Side-chain swaps in a minibinder against ATP synthase subunit delta

A protein surface that mixes hydrocarbon with charge poses an awkward problem: a binder must cover the greasy parts while compensating any polar groups it strips of water. This largely helical site on ATP synthase subunit delta from Anaerofustis was such a surface.

Target sequence: MSSASYRYAYSLSELCIEENMMEVVYKEFTDFYELLNKSEELYTLLSDETFKKEDKKRVIDNVFDKDDNIMLKNFLFLLVDKNRIGEIKLIYLDFKNLYLEHSGILNVEVKSANELSEELIGSLKNKLSDKFNKKIILSKSVDKNIIGGMILYINGKMIDLSVKNELDMIKRQLKETKIV

Starting 66-residue binder: EKEMKELLEELKQFGNDPLSMMLKKILIALLAIIERKKAEGVDPKEIAKYEKVYNAVMEKLKEVNQ

Predicted complex (target, then binder):
Amino acid sequence: MSSASYRYAYSLSELCIEENMMEVVYKEFTDFYELLNKSEELYTLLSDETFKKEDKKRVIDNVFDKDDNIMLKNFLFLLVDKNRIGEIKLIYLDFKNLYLEHSGILNVEVKSANELSEELIGSLKNKLSDKFNKKIILSKSVDKNIIGGMILYINGKMIDLSVKNELDMIKRQLKETKIV
Amino acid sequence: EKEMKELLEELKQFGNDPLSMMLKKILIALLAIIERKKAEGVDPKEIAKYEKVYNAVMEKLKEVNQ
């Protein structure tokens, strides 16, 4: 995450909120992001400064010619003009997090050593929802390198909270507080 | 002109899902750019960079529609 990427994403999100366009722009930006992930050559055309700015804008203009929402298109033109379009994937990810925060949703990624049961997933969702007072979107993956627990990413920020380790620390804290 | 008519005809065989439609629109824009640069006498090495992108996007469109 770069601070420039966040500033661009934040500016777009604030404009979307002011104009009540957050849902429309998020959907369009998501579609465009997925397109860039499927075509490295398209991403290169946009990000490589040896391609002419007017040609980059022509491609963008043609992609969005049927949409009445000019907000995303004008934002992408601004990125081309500022030579920042190469950060578009990072800007999208920051915008997605701002969208989810606006919608009252907390995006949580869980990496674990073993496949998590649906019961444990449900319990985790409920605990996070209660703690943060937000709707939880949870994605999971298995990483065998994780020792006996799980790692949480909340809105892209890693929180190394092993479930077992957290419980042991809480027990330890309670005993130490009563002794001291 | 002729190349654009041939592209539009070829594009009819591919789907109209959102991804395919975006790829089609990109191909149309790229072909227009390439043909314009050819008509203006732009360096063939510069045009080749755009043709590489065009061919890759066309290959992706074909892949998505298999």
């Amino acid at each position: 995450m770069s601070s420039a990427s966040y500033r661009y994403a934040y500016s777009l999100s604030e404009l979307c909120i002011e104009e009540n366009m957050m849902e429309v722009v998020y959907k369009e930006f998501t579609d465009f992001y997925e397109l860039l992930n499927k075509s490295e050559e398209l991403y290169t055309l946009l990000s490589d400064e040896t391609f002419k700015k007017e040609d980059k804008k022509r491609v963008i203009d043609n992609v969005f010619d049927k949409d009445d929402n000019i907000m995303l298109k004008n934002f992408l033109f601004l990125l081309v003009d500022k030579n920042r379009i190469g950060e578009i994937k990072l800007i999208y990810l920051d915008f997605k997090n701002l969208y989810l925060e606006h919608s009252g949703i907390l995006n949580v990624e869980v990496k674990s050593a073993n496949e998590l049961s649906e019961e444990l997933i449900g319990s985790l969702k409920n605990k996070l929802s209660d703690k943060f007072n937000k709707k939880i979107i949870l994605s999971k993956s298995v990483d065998k390198n994780i020792i006996g627990g799980m790692i949480l990413y909340i809105n892209g920020k890693m929180i190394d909270l092993s479930v077992k380790n957290e419980l042991d620390m809480i027990k330890r804290q309670l005993k130490e507080t009563k002794i001291v | 002109e002729k190349e654009m008519k041939e592209l539009l005809e070829e594009l009819k065989q591919f789907g109209n899902d959102p991804l395919s439609m975006m790829l089609k629109k990109i191909l149309i824009a790229l072909l227009a750019i390439i043909e314009r640069k050819k008509a203006e006498g732009v360096d063939p090495k510069e045009i080749a960079k755009y043709e590489k992108v065009y061919n890759a996007v066309m290959e992706k469109l074909k892949e998505v529609n298999q």

All structures and binding outcomes here were computed, and none was tested experimentally. Each mutant was made from the best design up to that point, called the parent.

The first mutant combined p.Met21Tyr and p.Met22Tyr in the binder's second helix. Met21 had no steady partner, while Met22 lay against target Asp31, Phe32 and Leu35. Following these swaps, the predicted complex was more stable, and the mutant became the parent. Tyr21 hydrogen-bonded to target Asp65, and Tyr22 rested on target Leu35 and Val63. The added hydrogen bond may have helped, though this comparison could not separate the swaps.

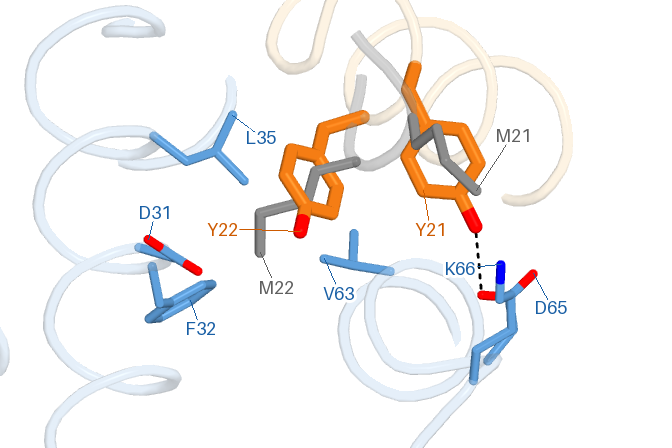
The p.Met21Tyr and p.Met22Tyr swaps near target Asp31, Phe32, Leu35, Val63 and Asp65, with old side chains gray, new ones orange and target residues blue. In every panel, a dashed line is a polar contact in that particular model; a bond that most other predictions lack is treated as absent in the text.

Next, p.Lys37Arg replaced a lysine salt-bridged to target Asp55. As a result, predicted affinity fell. The arginine reached both Glu54 and Asp55 of the target, so the contacts did not explain the loss.

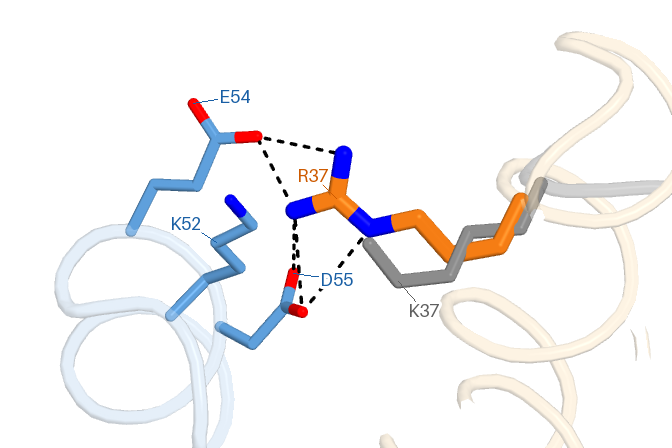
The p.Lys37Arg swap beside target Lys52, Glu54 and Asp55.

Binder Ile33, changed by p.Ile33Tyr, leaned from the second helix against target Asp55 and Arg58. With tyrosine swapped in, the design ended up a far weaker binder in the prediction. It could not be placed reliably on the target, perhaps because the ring needed more room than the site offered.

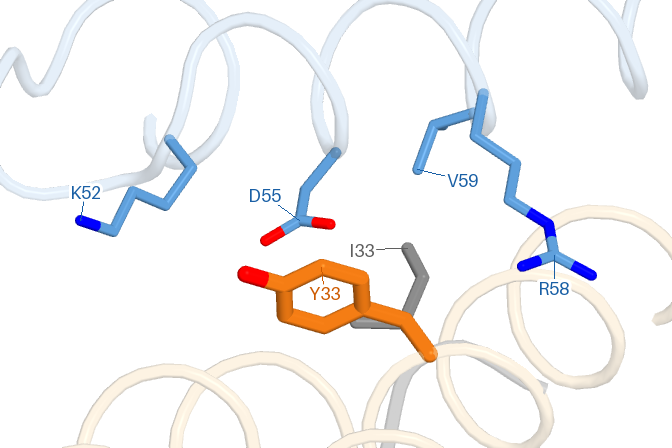
The p.Ile33Tyr swap overlaid on the parent's pose, near target Asp55, Arg58 and Val59.

One mutant joined p.Lys25Val with p.Lys49Phe and p.Val57Tyr, the latter two in the third helix. Lys25 formed a salt bridge to target Asp65, Lys49 touched target Phe51, and Val57 had no regular contact. Predicted binding under these swaps was severely impaired, and no dependable arrangement emerged. Removing the salt bridge was one plausible cause.

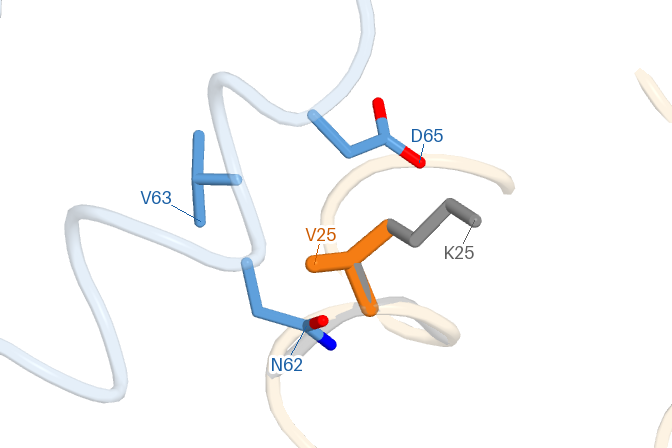
The p.Lys25Val swap overlaid on the parent's pose, near target Asn62, Val63 and Asp65.

The swaps p.Lys37Ser, p.Lys49Arg and p.Lys60Arg altered lysines that, respectively, paired with target Asp55, lay on Phe51 and grazed Lys38. Following them, the modelled complex was less stable. Arg49 added links to target Asp48 and Thr50, and Arg60 to target Glu41 and the Lys38 backbone, but Ser37 had no steady partner. The lost charge pair may have outweighed those additions.

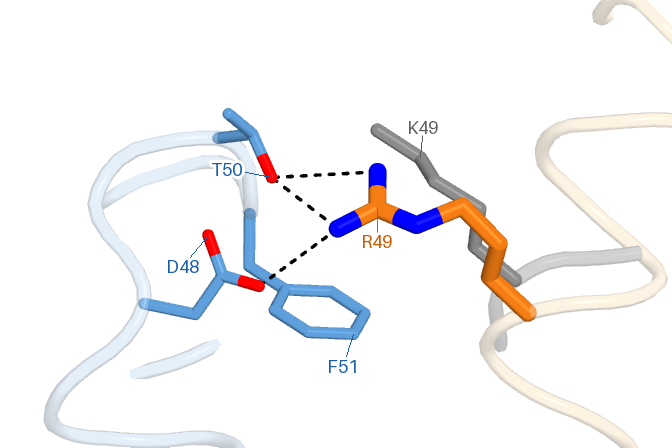
The p.Lys49Arg swap beside target Asp48, Thr50 and Phe51.

In the third helix, p.Tyr50Ile replaced a residue that covered target Phe51 and hydrogen-bonded to target Asp55 and the Lys52 backbone. As a result, much predicted affinity was lost. Isoleucine kept only the Phe51 contact, suggesting that hydrocarbon alone could not substitute for tyrosine's reach and hydroxyl.

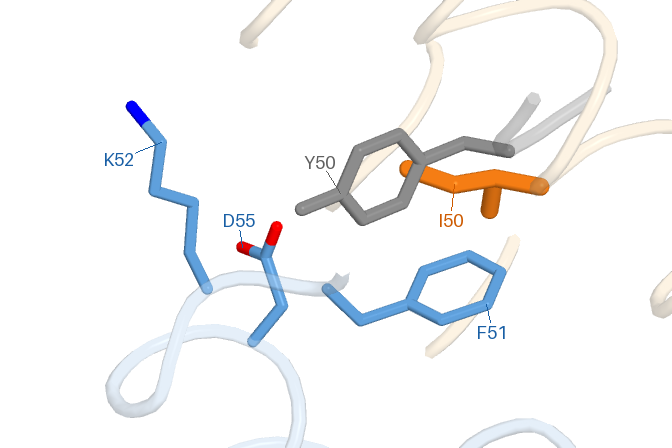
The p.Tyr50Ile swap beside target Phe51, Lys52 and Asp55.

Then came p.Tyr22Phe, p.Ala29Met and p.Glu46Asn. Tyr22 touched target Leu35 and Val63, Ala29 sat against target Val59 and Asn62, and Glu46 brushed target Lys52. Swapping these in gave a much weaker predicted binder. Phe22 and Met29 extended to target Leu42 and Arg58, respectively, but binder Ile26 lost target Val59, and binder Ile33 lost Arg58. The longer residue at 29 may have propped the surfaces apart.

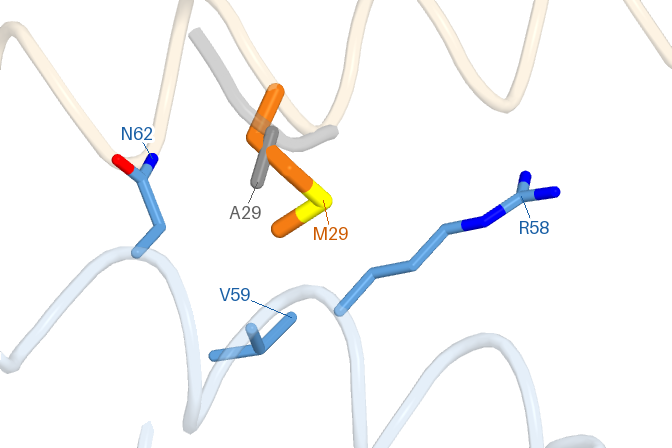
The p.Ala29Met swap beside target Arg58, Val59 and Asn62.

Another mutant carried p.Leu23Phe, p.Lys49Arg and p.Lys60Asp. In the parent, Leu23 had no steady partner, Lys49 lay on target Phe51, and Lys60 skimmed target Lys38. Computed binding under these swaps was improved, and all three were carried forward. Phe23 covered target Leu35 and Ser39, Asp60 hydrogen-bonded to that serine, and binder Leu19 also met Leu35. Arg49 kept Phe51 while adding a salt bridge to target Asp48 and a hydrogen bond to Thr50, a job suited to its broad guanidinium group. Any of these could have contributed.

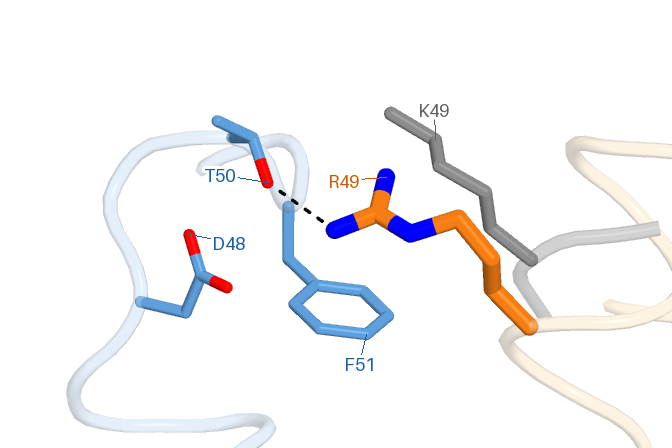
The p.Lys49Arg swap with target Asp48, Thr50 and Phe51.

The next combination was p.Tyr22Lys, p.Glu46Lys and p.Asp60Asn. Tyr22 now touched target Asp31, Leu35 and Val63, Glu46 grazed target Thr50, and Asp60 held target Ser39. Following the swaps, the predicted complex was about equally stable, and the parent was retained. Lys22 kept Leu35 and Val63 and paired with target Glu28, while Asn60 still bonded to Ser39. Lysine's methylene chain apparently supplied some of the ring's packing.

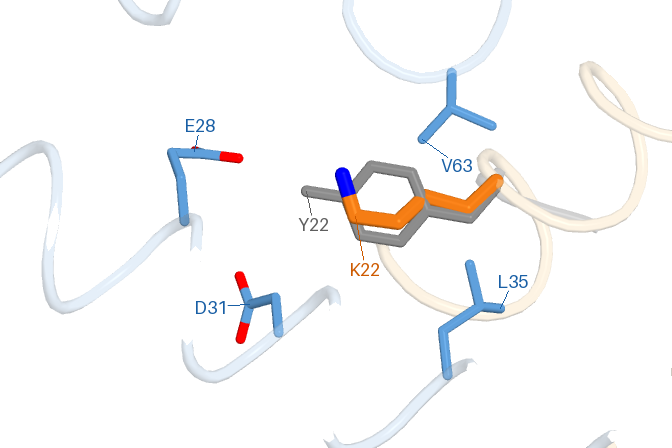
The p.Tyr22Lys swap beside target Glu28, Asp31, Leu35 and Val63.

On its own, p.Lys25Thr shortened a residue that contacted target Asn62 and paired with target Asp65. As a result, computed affinity dropped. Threonine preserved the packing and backbone hydrogen bond with Asn62, which pointed to the missing salt bridge as the cost.

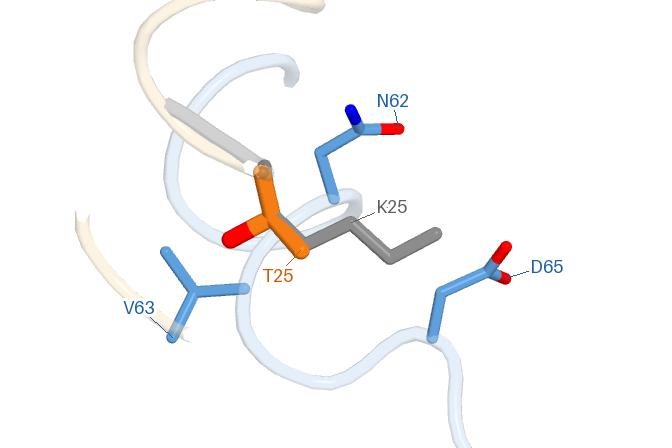
The p.Lys25Thr swap beside target Asn62, Val63 and Asp65.

With p.Tyr22Met, the ring against target Asp31, Leu35 and Val63 reverted to the starting residue. The design ended up a stronger predicted binder and became the parent. Methionine kept those contacts and added target Phe32, probably because its flexible chain fitted the hydrophobic patch more closely. In hindsight, this suggested that Tyr21 had driven the first mutant's gain.

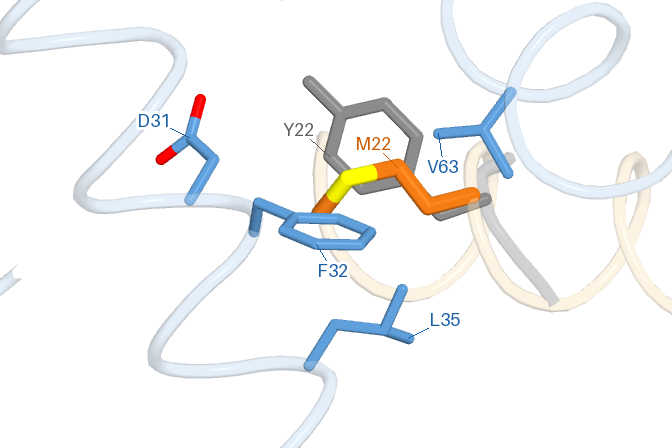
The p.Tyr22Met swap beside target Asp31, Phe32, Leu35 and Val63.

Together, p.Lys25Leu, p.Arg49Glu and p.Lys52Asn changed binder residues salt-bridged to target Asp65, Asp48 and Glu41, respectively. Modelled binding under these swaps was greatly impaired, with no trustworthy placement of the binder. Removing positive charges from opposite these acids, and putting a carboxylate near Asp48, probably spoiled the electrostatic match.

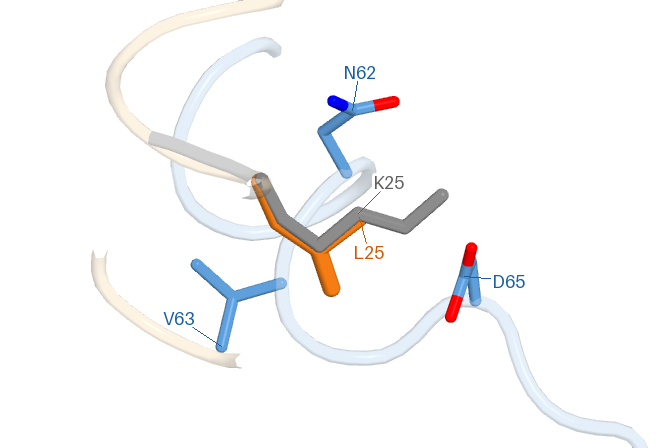
The p.Lys25Leu swap overlaid on the parent's pose, near target Asn62, Val63 and Asp65.

The swap p.Met22Arg exchanged the methionine lying among target Asp31, Phe32, Leu35 and Val63. Following it, the computed complex was less stable. Arginine kept Leu35, hydrogen-bonded to the Val63 backbone and paired with target Asp68. These polar links seemingly did not repay the lost packing, including that on Val63, which lysine had retained.

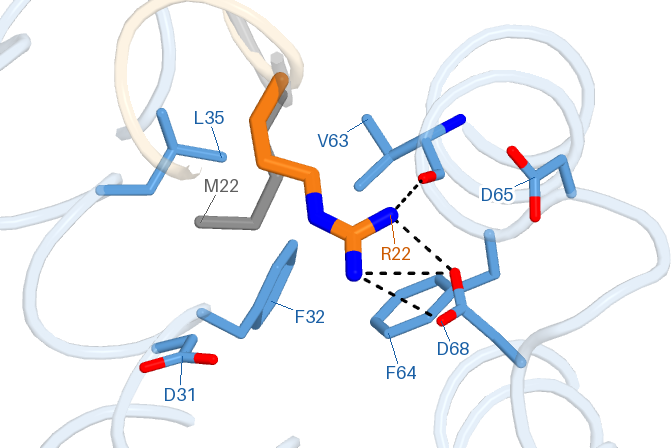
The p.Met22Arg swap beside target Asp31, Phe32, Leu35, Val63 and Asp68.

That same methionine changed in a mutant bearing p.Met22Ile, p.Ala29Trp and p.Glu46Leu, along with the alanine facing target Val59 and Asn62 and the glutamate brushing target Thr50. As a result, predicted affinity fell sharply. Ile22 touched only target Val63, Trp29 lay across target Asp55, Arg58 and Val59, and binder Tyr21 lost its hydrogen bond. Bulk at 29 was again a suspect, although poorer packing at 22 could have shared the blame.

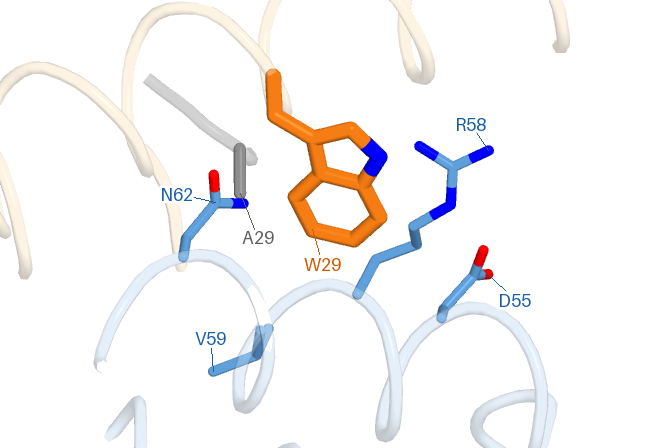
The p.Ala29Trp swap beside target Asp55, Arg58, Val59 and Asn62.

In p.Tyr50Glu, the outgoing tyrosine touched target Leu45 and Phe51 and hydrogen-bonded to target Asp55. Swapping in glutamate left a weaker predicted binder. Like isoleucine, it held only Phe51, consistent with a need for both the ring and its hydrogen-bond donor.

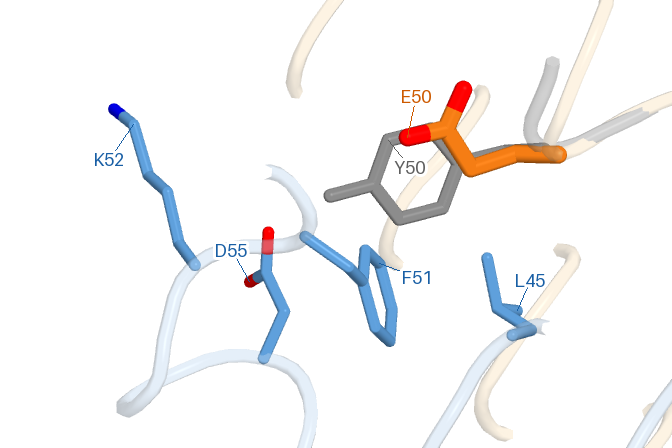
The p.Tyr50Glu swap beside target Leu45, Phe51, Lys52 and Asp55.

The pair p.Arg36Asp and p.Asp60Gln replaced an arginine near the like-charged target Arg58 and an aspartate bonded to target Ser39. Predicted binding was essentially preserved, and the parent stayed. Asp36 paired with Arg58, and Gln60 bonded to target Ser39 and Glu41. However, binder Phe23 lost Ser39 and binder Lys52 lost Glu41, so gains and losses may have cancelled.

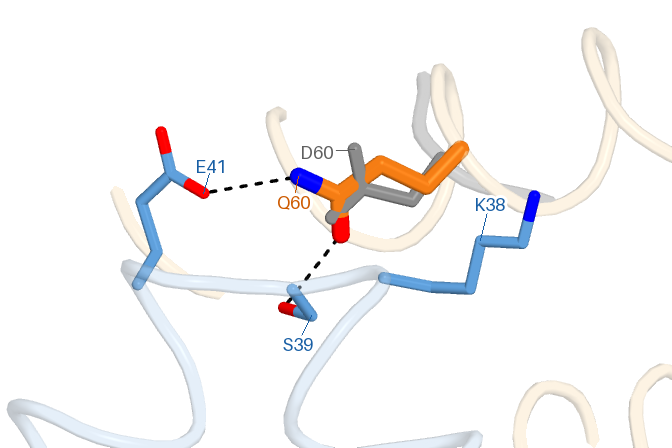
The p.Asp60Gln swap beside target Lys38, Ser39 and Glu41.

Along the third helix, p.Tyr50Lys, p.Lys52Glu and p.Val53Ala changed the tyrosine bonded to target Asp55, the lysine paired with target Glu41 and the valine on target Leu45. Following these swaps, the predicted complex was far less stable, and its geometry was uncertain. Reduced packing and a reversed charge plausibly both contributed.

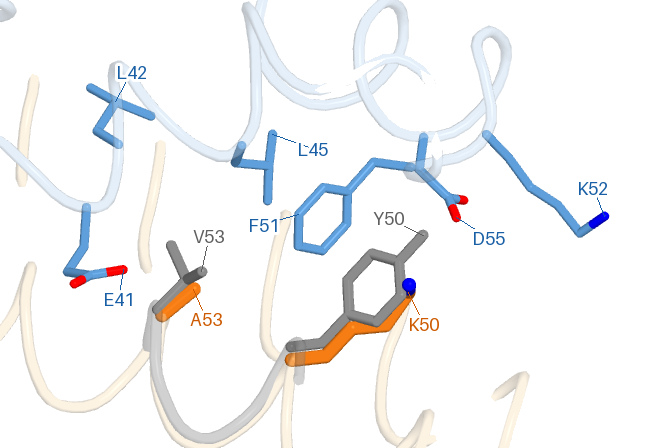
The p.Tyr50Lys and p.Val53Ala swaps overlaid on the parent's pose, near target Glu41, Leu45, Phe51 and Asp55.

In the second helix, p.Ala32Gly removed a methyl group that only grazed target Arg58. Predicted affinity was neither appreciably gained nor lost, and the parent was kept. Glycine made no steady contact, and binder Lys52 lost its bridge to target Glu41, suggesting that neither interaction mattered much.

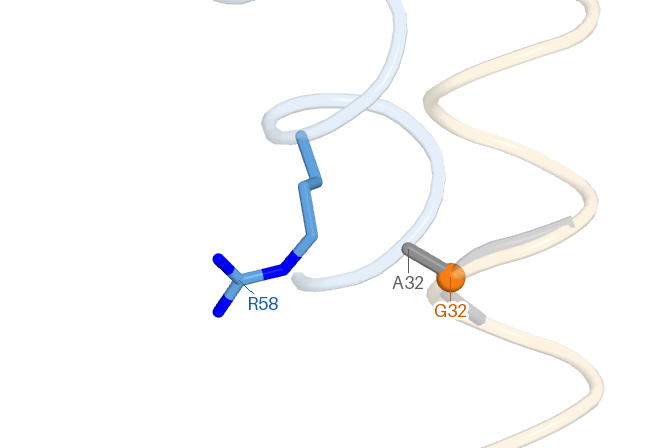
The p.Ala32Gly swap beside target Arg58.

The best design overall carried p.Met21Tyr, p.Leu23Phe, p.Lys49Arg and p.Lys60Asp. Its interface was modelled with confidence, and it was predicted to bind far better than the start.

Its sequence: EKEMKELLEELKQFGNDPLSYMFKKILIALLAIIERKKAEGVDPKEIARYEKVYNAVMEDLKEVNQ

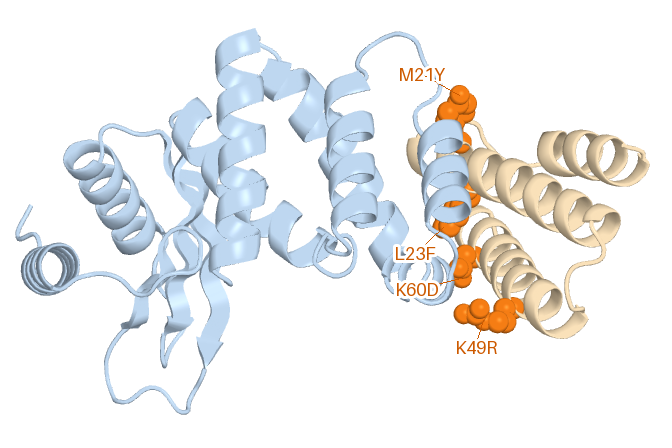
The whole final complex, with the target pale blue, the binder pale orange and side chains differing from the start as orange spheres.

The predictions favored a hydrophobic face on the binder's second helix, with flexible Met22, Phe23 and Ile26 gathered around target Leu35, and small Ala29 and aliphatic Ile33 continuing along the site. Beside that face, they favored Tyr21 and Lys25 toward target Asp65, and lysine at 37 toward target Asp55. On the third helix, Tyr50 supplied both a ring for target Phe51 and a hydroxyl for Asp55. Arg49 and a hydrogen-bonding residue at 60 also appeared suitable, though, like Phe23, they were tested only in combinations. Binder position 32 tolerated glycine, and 36 seemed permissive. The changes to avoid were extra bulk at 33 and probably 29, arginine at 22 or 37, replacement of Tyr50, and removal of the positive charges facing the target's aspartates.